# Recognizing a Helical Face of a Viral Tail Assembly Chaperone

A protein surface that mixes hydrocarbon with charge poses a problem of placement: a partner must cover the nonpolar patches without leaving charged groups stripped of water and unpaired. The target here, a viral tail assembly chaperone, offered such a surface to a 67-residue minibinder. Nothing was measured in a laboratory; every structure and every outcome came from computational prediction.

Target sequence: MAEQPRLFNIEDYKTAQRAQDAVKMYLVLPDGTRTDDYLMLVGTESSEFRGAKYVQEQRALEIARKDTIEERMAAVEDARVSVLAACIKGWSFDVPFSGAAAKELLAGAPYLADTVDTFISRRANFFAKPSTASSRTRKRKPS

Starting binder: SEELEEDLEELLEIAEEFFEAIAEQIEALEKKGISGDFNVRLYFLKTVKKAVKKHIKEVRKEIAENS

Backbone model:
């Protein structure tokens, strides 16, 4: 009886590889109607998020020099939307996916930008808990 | 030079105004219970606020060196 139980191991804390795997987020319309449409998202641990955030952070002084508070705050929102759009890797829509199309979508749908913001900021959306997502138990047998 | 100092003080005023606007937005979001680095809007506002604060310090130093 020398072994002590360890519920988790060092690999359970490593998020870098999981952060590169996109996850489906199903969409709702503004009135709350659920749809079969989805965005394929990566989270805040992803290279897409970190790279876009770095690029947009370099704009801070440029934003500060705009003429009005309204223009400055609009530029802050544009930087935010650019970061969020960089985390979209694909979608279910019949329109061809592109980064520009993803940014246009979020700019035109602030409620979706807020939804994406919340979703990608929750690490749990991008990895399974050890007790509920064991690959040995989740793998379906054909027999 | 007097022209340079006037330009620096204008830049400082703009940067300070922006800093206060950002701080107000952060406070408003935190009142709604949005907190920490798990919200991209809040996180980016805080990141920009830090950059603007650093810029203010640099401009103030330059004003002092040219006065």
């Amino acid at each position: 009886m020398a072994e002590q139980p360890r519920l988790f191991n060092i690999e359970d804390y490593k998020t870098a590889q999981r952060a590169q795997d996109a996850v489906k987020m199903y969409l709702v319309l503004p009135d709350g109607t659920r749809t079969d449409d989805y965005l394929m998202l990566v989270g805040t641990e992803s290279s897409e998020f970190r790279g876009a955030k770095y690029v947009q952070e370099q704009r801070a002084l440029e934003i500060a020099r705009k003429d009005t508070i309204e223009e400055r705050m609009a530029a802050v929102e544009d930087a935010r939307v650019s970061v969020l759009a960089a985390c979209i890797k694909g979608w279910s829509f019949d329109v061809p996916f592109s980064g520009a199309a993803a940014k246009e979508l979020l700019a035109g749908a602030p409620y979706l930008a807020d939804t994406v913001d919340t979703f990608i900021s929750r690490r749990a959306n991008f990895f399974a808990k050890p007790s509920t997502a064991s690959s040995r138990t989740r793998k379906r047998k054909p027999s | 030079s007097e022209e340079l100092e006037e330009d620096l003080e204008e830049l400082l005023e703009i940067a300070e105004e922006f800093f206060e606007a950002i701080a107000e937005q952060i406070e408003a979001l935190e009142k709604k219970g949005i907190s920490g680095d798990f919200n991209v809007r809040l996180y980016f506002l805080k990141t920009v606020k830090k950059a603007v604060k650093k810029h203010i310090k640099e401009v103030r130093k330059e004003i002092a060196e040219n006065s």

The binder presented two helices, joined by a loop, to a mostly helical site. Each variant was built on the best design so far, the incumbent, and compared with it.

## The second helix and the loop before it

Binder Tyr43 lay against target Lys53 and hydrogen-bonded to it. For binding to the target, Tyr43Arg was predicted to be detrimental. No reliable model of the complex emerged, but placing a cation beside a lysine may have turned a favorable contact into a repulsive one.

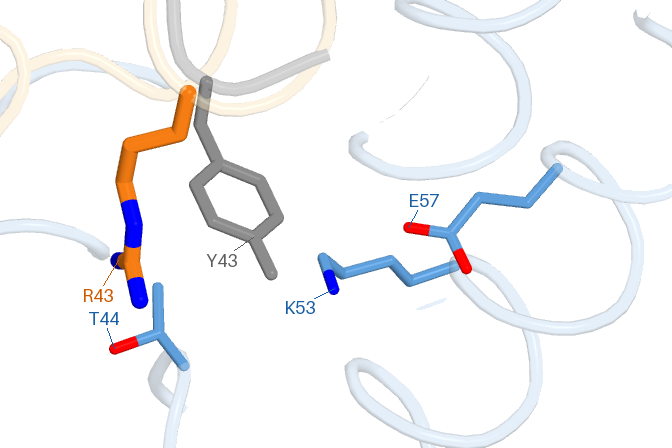
Tyr43Arg near target Thr44, Lys53 and Glu57, with the old side chain gray, the new one orange and target residues blue. Each close-up shows one of several predicted models, with close polar atoms joined by dashes; a bond that most other predictions lack is treated as absent in the text.

Phe44Tyr added a hydroxyl to a ring resting on target Gln56, Glu57, Val76 and Ala79. The computed result was parity with the incumbent. Tyrosine hydrogen-bonded to the target's Gln56 backbone, while its packing on Glu57 lapsed, as did that of binder Leu45 on target Val76. Gains and losses apparently cancelled.

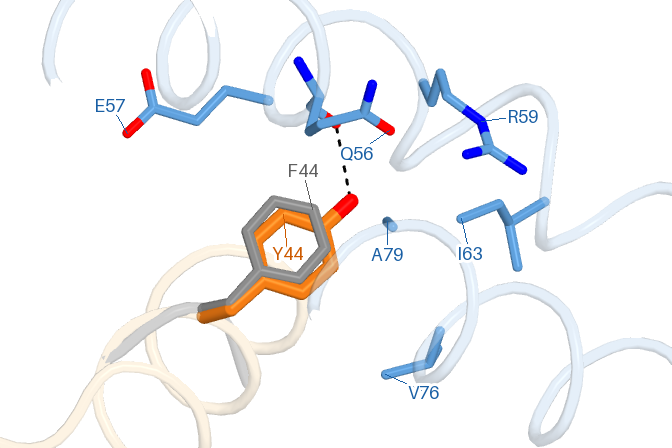
Phe44Tyr among target Gln56, Glu57, Arg59, Ile63, Val76 and Ala79.

In the loop, binder Phe38 hydrogen-bonded through its backbone to target Ser121. Versus the incumbent, Phe38Leu was expected to bind about equally well. Leucine kept that bond and packed against the serine, suggesting that the ring was dispensable.

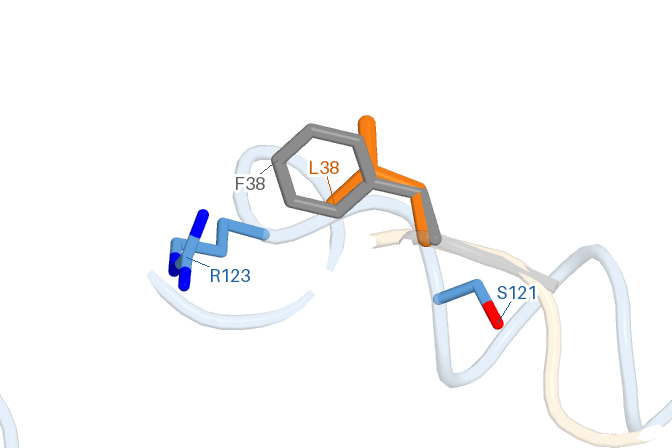
Phe38Leu beside target Ser121 and Arg123.

Leu11Ile + Arg41Ser + Phe44Asp altered the Phe44 ring together with Leu11, which grazed target Arg65, and Arg41, which formed salt bridges with target Glu77 and Asp114. The combination was predicted to be detrimental, and its placement on the target was uncertain. Lost ion pairs or a carboxylate in a partly nonpolar site could each have been responsible; no mutation could be singled out.

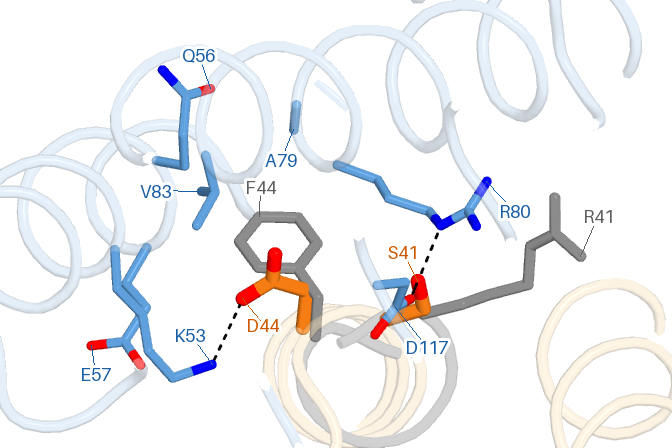
Phe44Asp and Arg41Ser with target Lys53, Gln56, Glu57, Ala79, Arg80, Val83 and Asp117.

Phe44Met exchanged the same ring, seated between the target's Gln56 and Val76, for a flexible thioether chain. Modelled binding showed a gain, and the variant became the incumbent. Met44 touched target Gln56 and Arg80, although binder Ala21 left target Ile69. The contacts did not explain the gain; perhaps a pliable nonpolar chain fitted more easily than either aromatic ring.

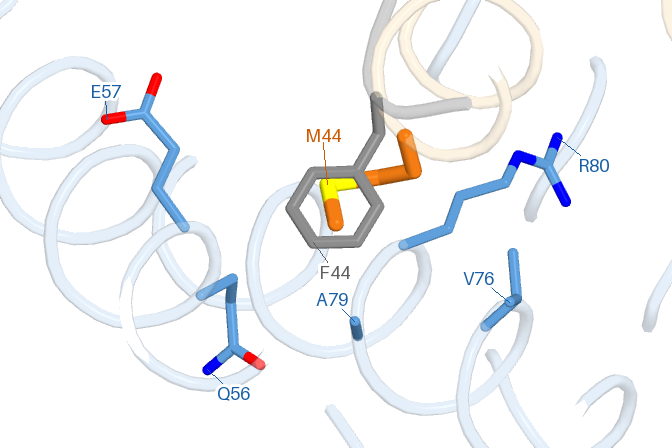
Phe44Met among target Gln56, Glu57, Val76, Ala79 and Arg80.

Binder Asp37 made a salt bridge with target Arg123 and a backbone hydrogen bond with target Ser121. Asp37Gly was predicted to bind about as well as the incumbent. Glycine held no persistent contact, so these interactions probably contributed little, as is common for ion pairs exposed to water.

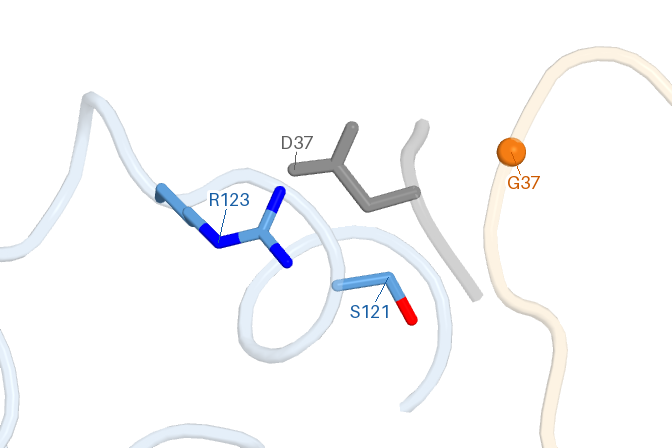
Asp37Gly near target Ser121 and Arg123.

Binder Thr47 rested against target Glu57. In the prediction, Thr47Arg was detrimental to binding. The complex could not be modelled with confidence, leaving the cause open. Although its charge complemented the glutamate, arginine may have been too long for the space.

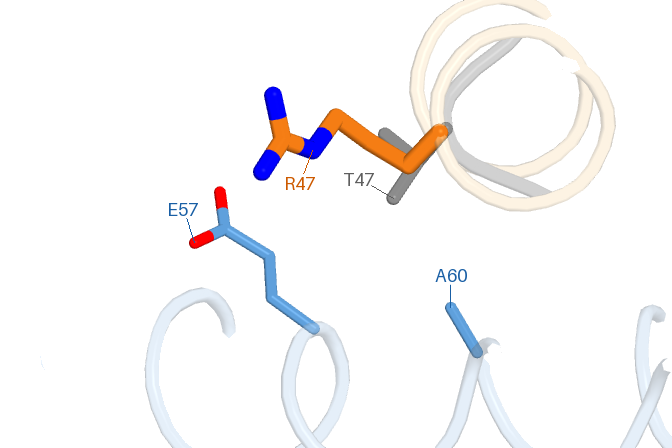
Thr47Arg beside target Glu57 and Ala60.

Farther along the helix, binder His55 leaned on target Arg65 in the incumbent. For His55Gln, the computed result was a large gain, and the mutation joined Met44 in the incumbent. Gln55 packed against target Ala64 and hydrogen-bonded to its backbone. Binder Glu17 and Phe18 also reached target Ile69, and binder Ala51 met target Leu61. The amide plausibly secured the end of a target helix, where backbone carbonyls often lack partners, helping both binder helices settle.

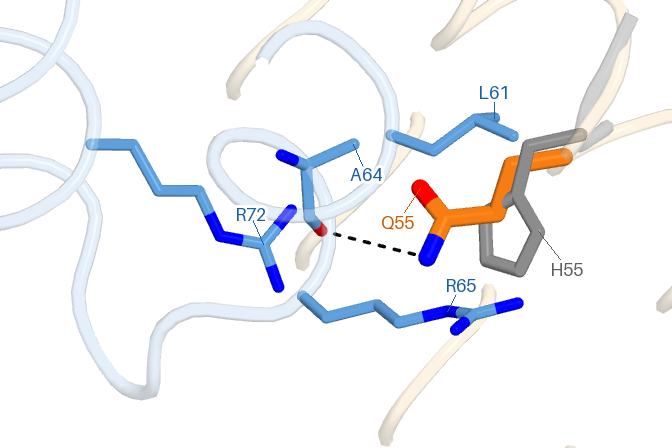
His55Gln with target Leu61, Ala64, Arg65 and Arg72.

## The first helix and the loop after it

Binder Ala15 only brushed target Arg72. Versus the incumbent, Ala15Trp was predicted to bind far worse. The indole reached target Leu61 and Ala64, but binder Ala51 lost target Ala60 and Leu61, and binder Phe18 lost target Ile69. The added bulk seemed to displace packing that was already useful.

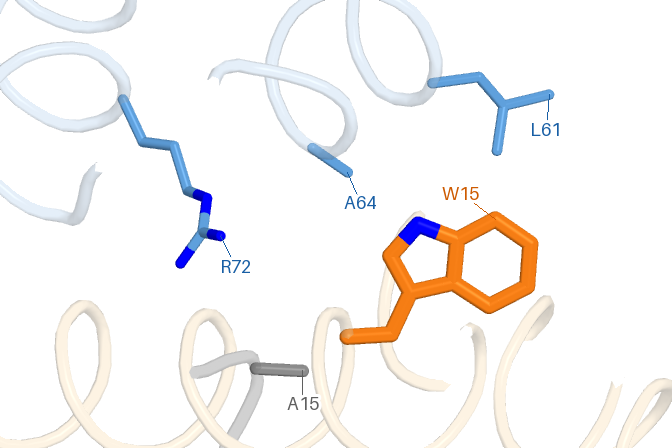
Ala15Trp near target Leu61, Ala64 and Arg72.

Binder Ser35, in the loop, made only glancing contact with target Arg122. For modelled binding, Ser35Thr was detrimental. Threonine found no lasting partner, and the backbone hydrogen bond between binder Asp37 and target Ser121 disappeared. Since Asp37Gly had shed that bond harmlessly, the contacts did not account for the loss; branching may have strained the loop.

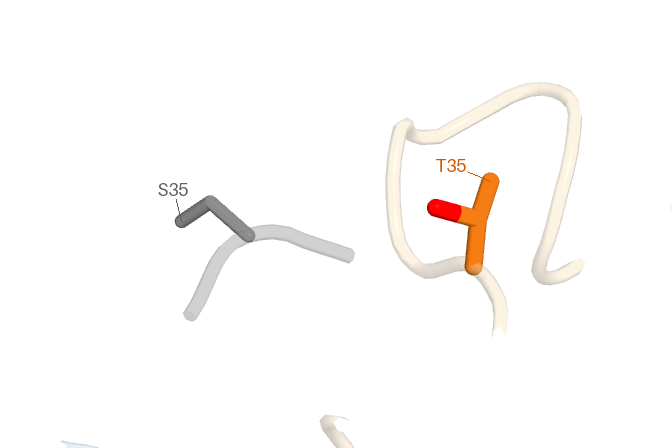
Ser35Thr, with the old binder laid onto the new pose and no target residue close enough to draw.

Binder Phe18 nestled among target Ile63, Ile69, Arg72 and Met73. For Phe18Trp, the predicted result was a large loss. Tryptophan kept only Arg72 and Met73, and binder Gln55 lost its hold on target Ala64. The larger ring probably could not seat itself without shifting the binder.

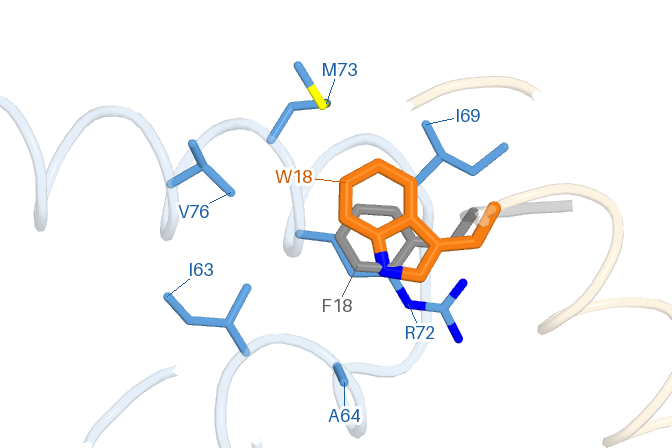
Phe18Trp among target Ile63, Ala64, Ile69, Arg72, Met73 and Val76.

Phe18Arg put a charged chain in place of the same enclosed ring. This variant was expected to bind far worse than the incumbent. Arg18 lay outside the pocket, against the like-charged target Arg65, and contacts changed as far away as binder Asp37. A largely nonpolar hollow bordered by arginines was presumably a poor home for a cation.

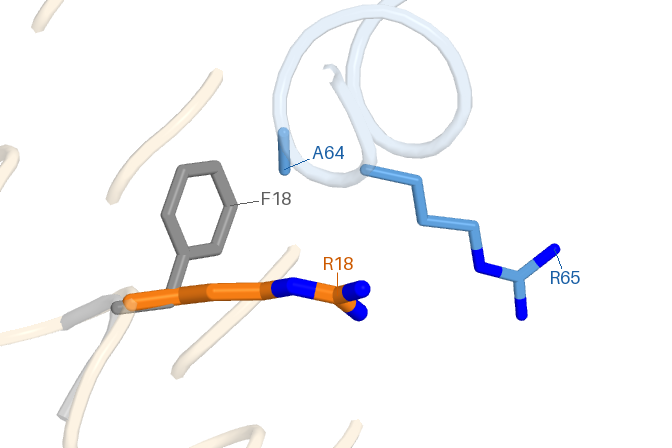
Phe18Arg near target Ala64 and Arg65, with the old binder laid onto the new pose.

## The nonpolar face of the second helix

Val40Gln + Val48Met + Ala51Val enlarged three binder residues. On the target, Val40 touched Phe49, Arg80, Val83, Leu84 and Asp117; Val48 touched Ala60, Ile63 and Val76; and Ala51 touched Ala60 and Leu61. The set was neutral for predicted binding. Most of that packing survived and Met48 added target Ala64, while binder Asp37 lost its bonds to target Ser121 and Arg123. This face appeared to tolerate larger side chains, though opposing effects could have been hidden.

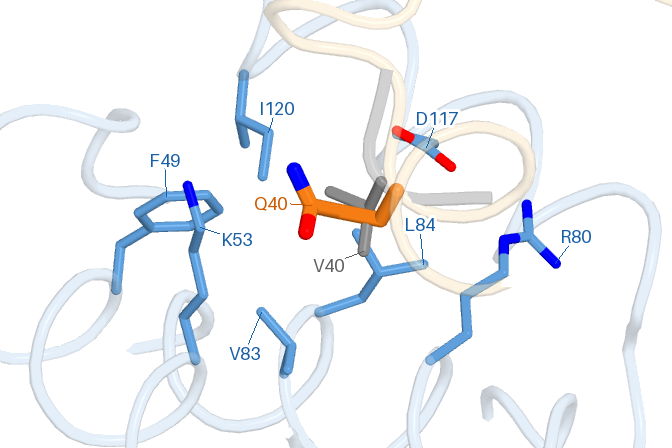
Val40Gln with target Phe49, Lys53, Arg80, Val83, Leu84, Asp117 and Ile120.

Ala51Ser added a hydroxyl to the methyl group lying on target Ala60 and Leu61. The computed result was a loss relative to the incumbent. Serine retained only Ala60, and packing lapsed between binder Phe18 and target Ile69 and between binder Gln55 and target Ala64. Given that valine had been tolerated in combination, polarity was a likelier cause than size.

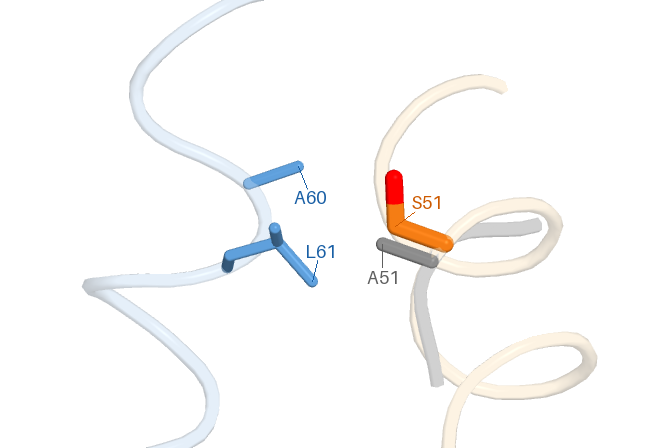
Ala51Ser beside target Ala60 and Leu61.

## Where the loop enters the second helix

Phe38Asp + Val40Met + Arg41Lys changed a cluster of neighbors. Binder Phe38 now rested on target Thr44, Phe49 and Ser121, and Val40 on the patch around target Phe49. Binder Arg41 bridged target Glu77 and Asp114 while lying close to target Arg80. The variant was predicted to bind better and became the incumbent, carrying all three mutations forward.

Asp38 kept the target's Thr44 and Ser121, Met40 extended to its Lys53, and Lys41 retained the bridge to its Asp114. The backbones at binder positions 40 and 41 still hydrogen-bonded to target Asp117, while binder Asp37 traded target Ser121 and Arg123 for a backbone hydrogen bond to target Lys53. Methionine may have filled the patch more fully, but no mutation could be credited individually.

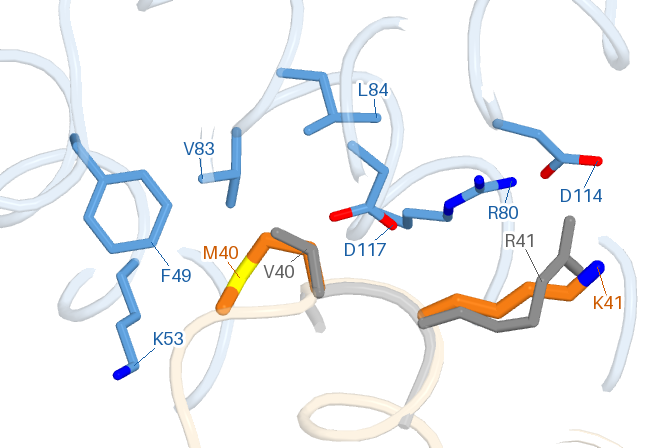
Val40Met and Arg41Lys with target Phe49, Lys53, Arg80, Val83, Leu84, Asp114 and Asp117.

## The aromatic residues of both helices

In this incumbent, binder Phe18 touched target Ile69, Arg72 and Met73. For predicted binding, Phe18Ile was strongly detrimental. Isoleucine failed to reach Met73, and binder Gln55 lost its hydrogen bond to target Ala64. With tryptophan and arginine also disfavored, the pocket seemed to select for the size and flat shape of a phenyl ring as well as for hydrophobicity.

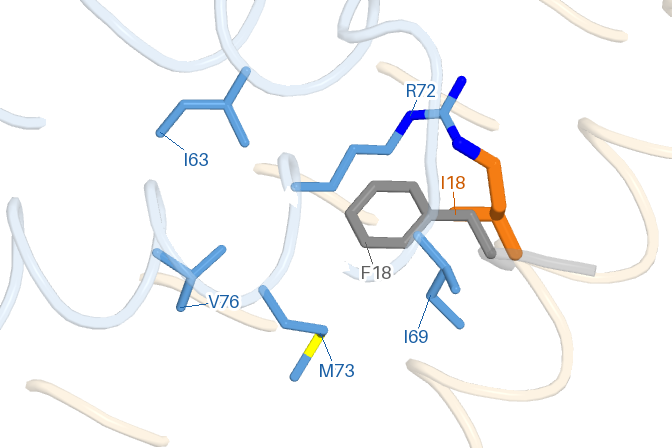
Phe18Ile among target Ile63, Ile69, Arg72, Met73 and Val76.

Tyr43Arg was then examined in the new background, where the tyrosine lay on target Lys53 and hydrogen-bonded to target Glu57. The modelled result was a large loss. Arg43 formed a salt bridge with Glu57 but sat close to Lys53, and binder Asp37 lost its bond to that lysine. The new ion pair apparently could not repay the repulsion and the loss of the ring, consistent with the earlier Tyr43Arg variant.

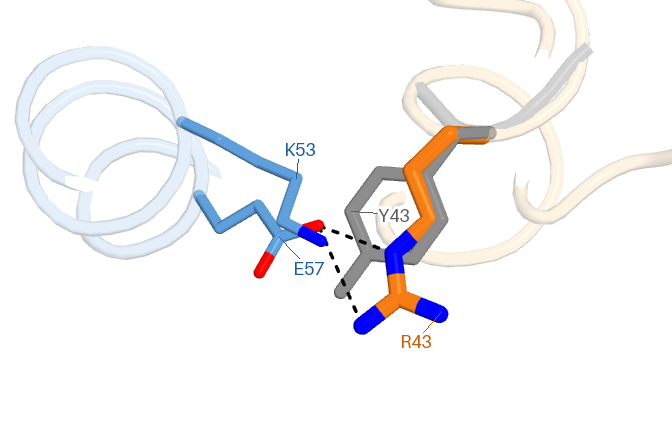
Tyr43Arg beside target Lys53 and Glu57.

## What the site asks of a binder

The best design carried Phe38Asp + Val40Met + Arg41Lys + Phe44Met + His55Gln. Its interface was modelled with confidence, and it was predicted to bind far better than the starting design.

Final binder: SEELEEDLEELLEIAEEFFEAIAEQIEALEKKGISGDDNMKLYMLKTVKKAVKKQIKEVRKEIAENS

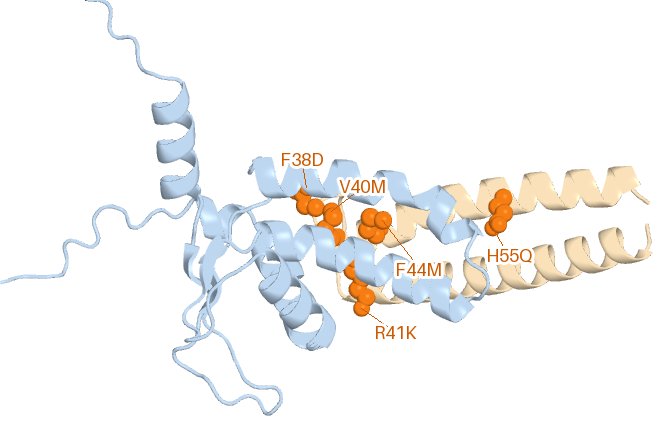
The whole final complex, with the target pale blue, the binder pale orange and side chains that differ from the start as orange spheres.

The predictions favored a binder secured at both ends of the site. At one end, they preferred phenylalanine at binder position 18, against target Ile69, Arg72 and Met73, and glutamine at 55, bonded to the target's Ala64 backbone. At the other, the best design placed methionine at 40 on target Phe49, Val83 and Leu84, lysine at 41 beside target Asp114, and both backbones against target Asp117, although these side chains were only tested together with Asp38.

Between the ends, the models favored tyrosine at binder position 43, flexible methionine at 44, and nonpolar residues at 48 and 51 along the target's Ala60. Binder positions 37 and 38 were comparatively permissive. The predictions argued against arginine at 18, 43 or 47, a larger ring or a branched chain at 18, great bulk at 15, threonine at 35 and a hydroxyl at 51. Preserving a close fit generally appeared to matter more than adding a salt bridge.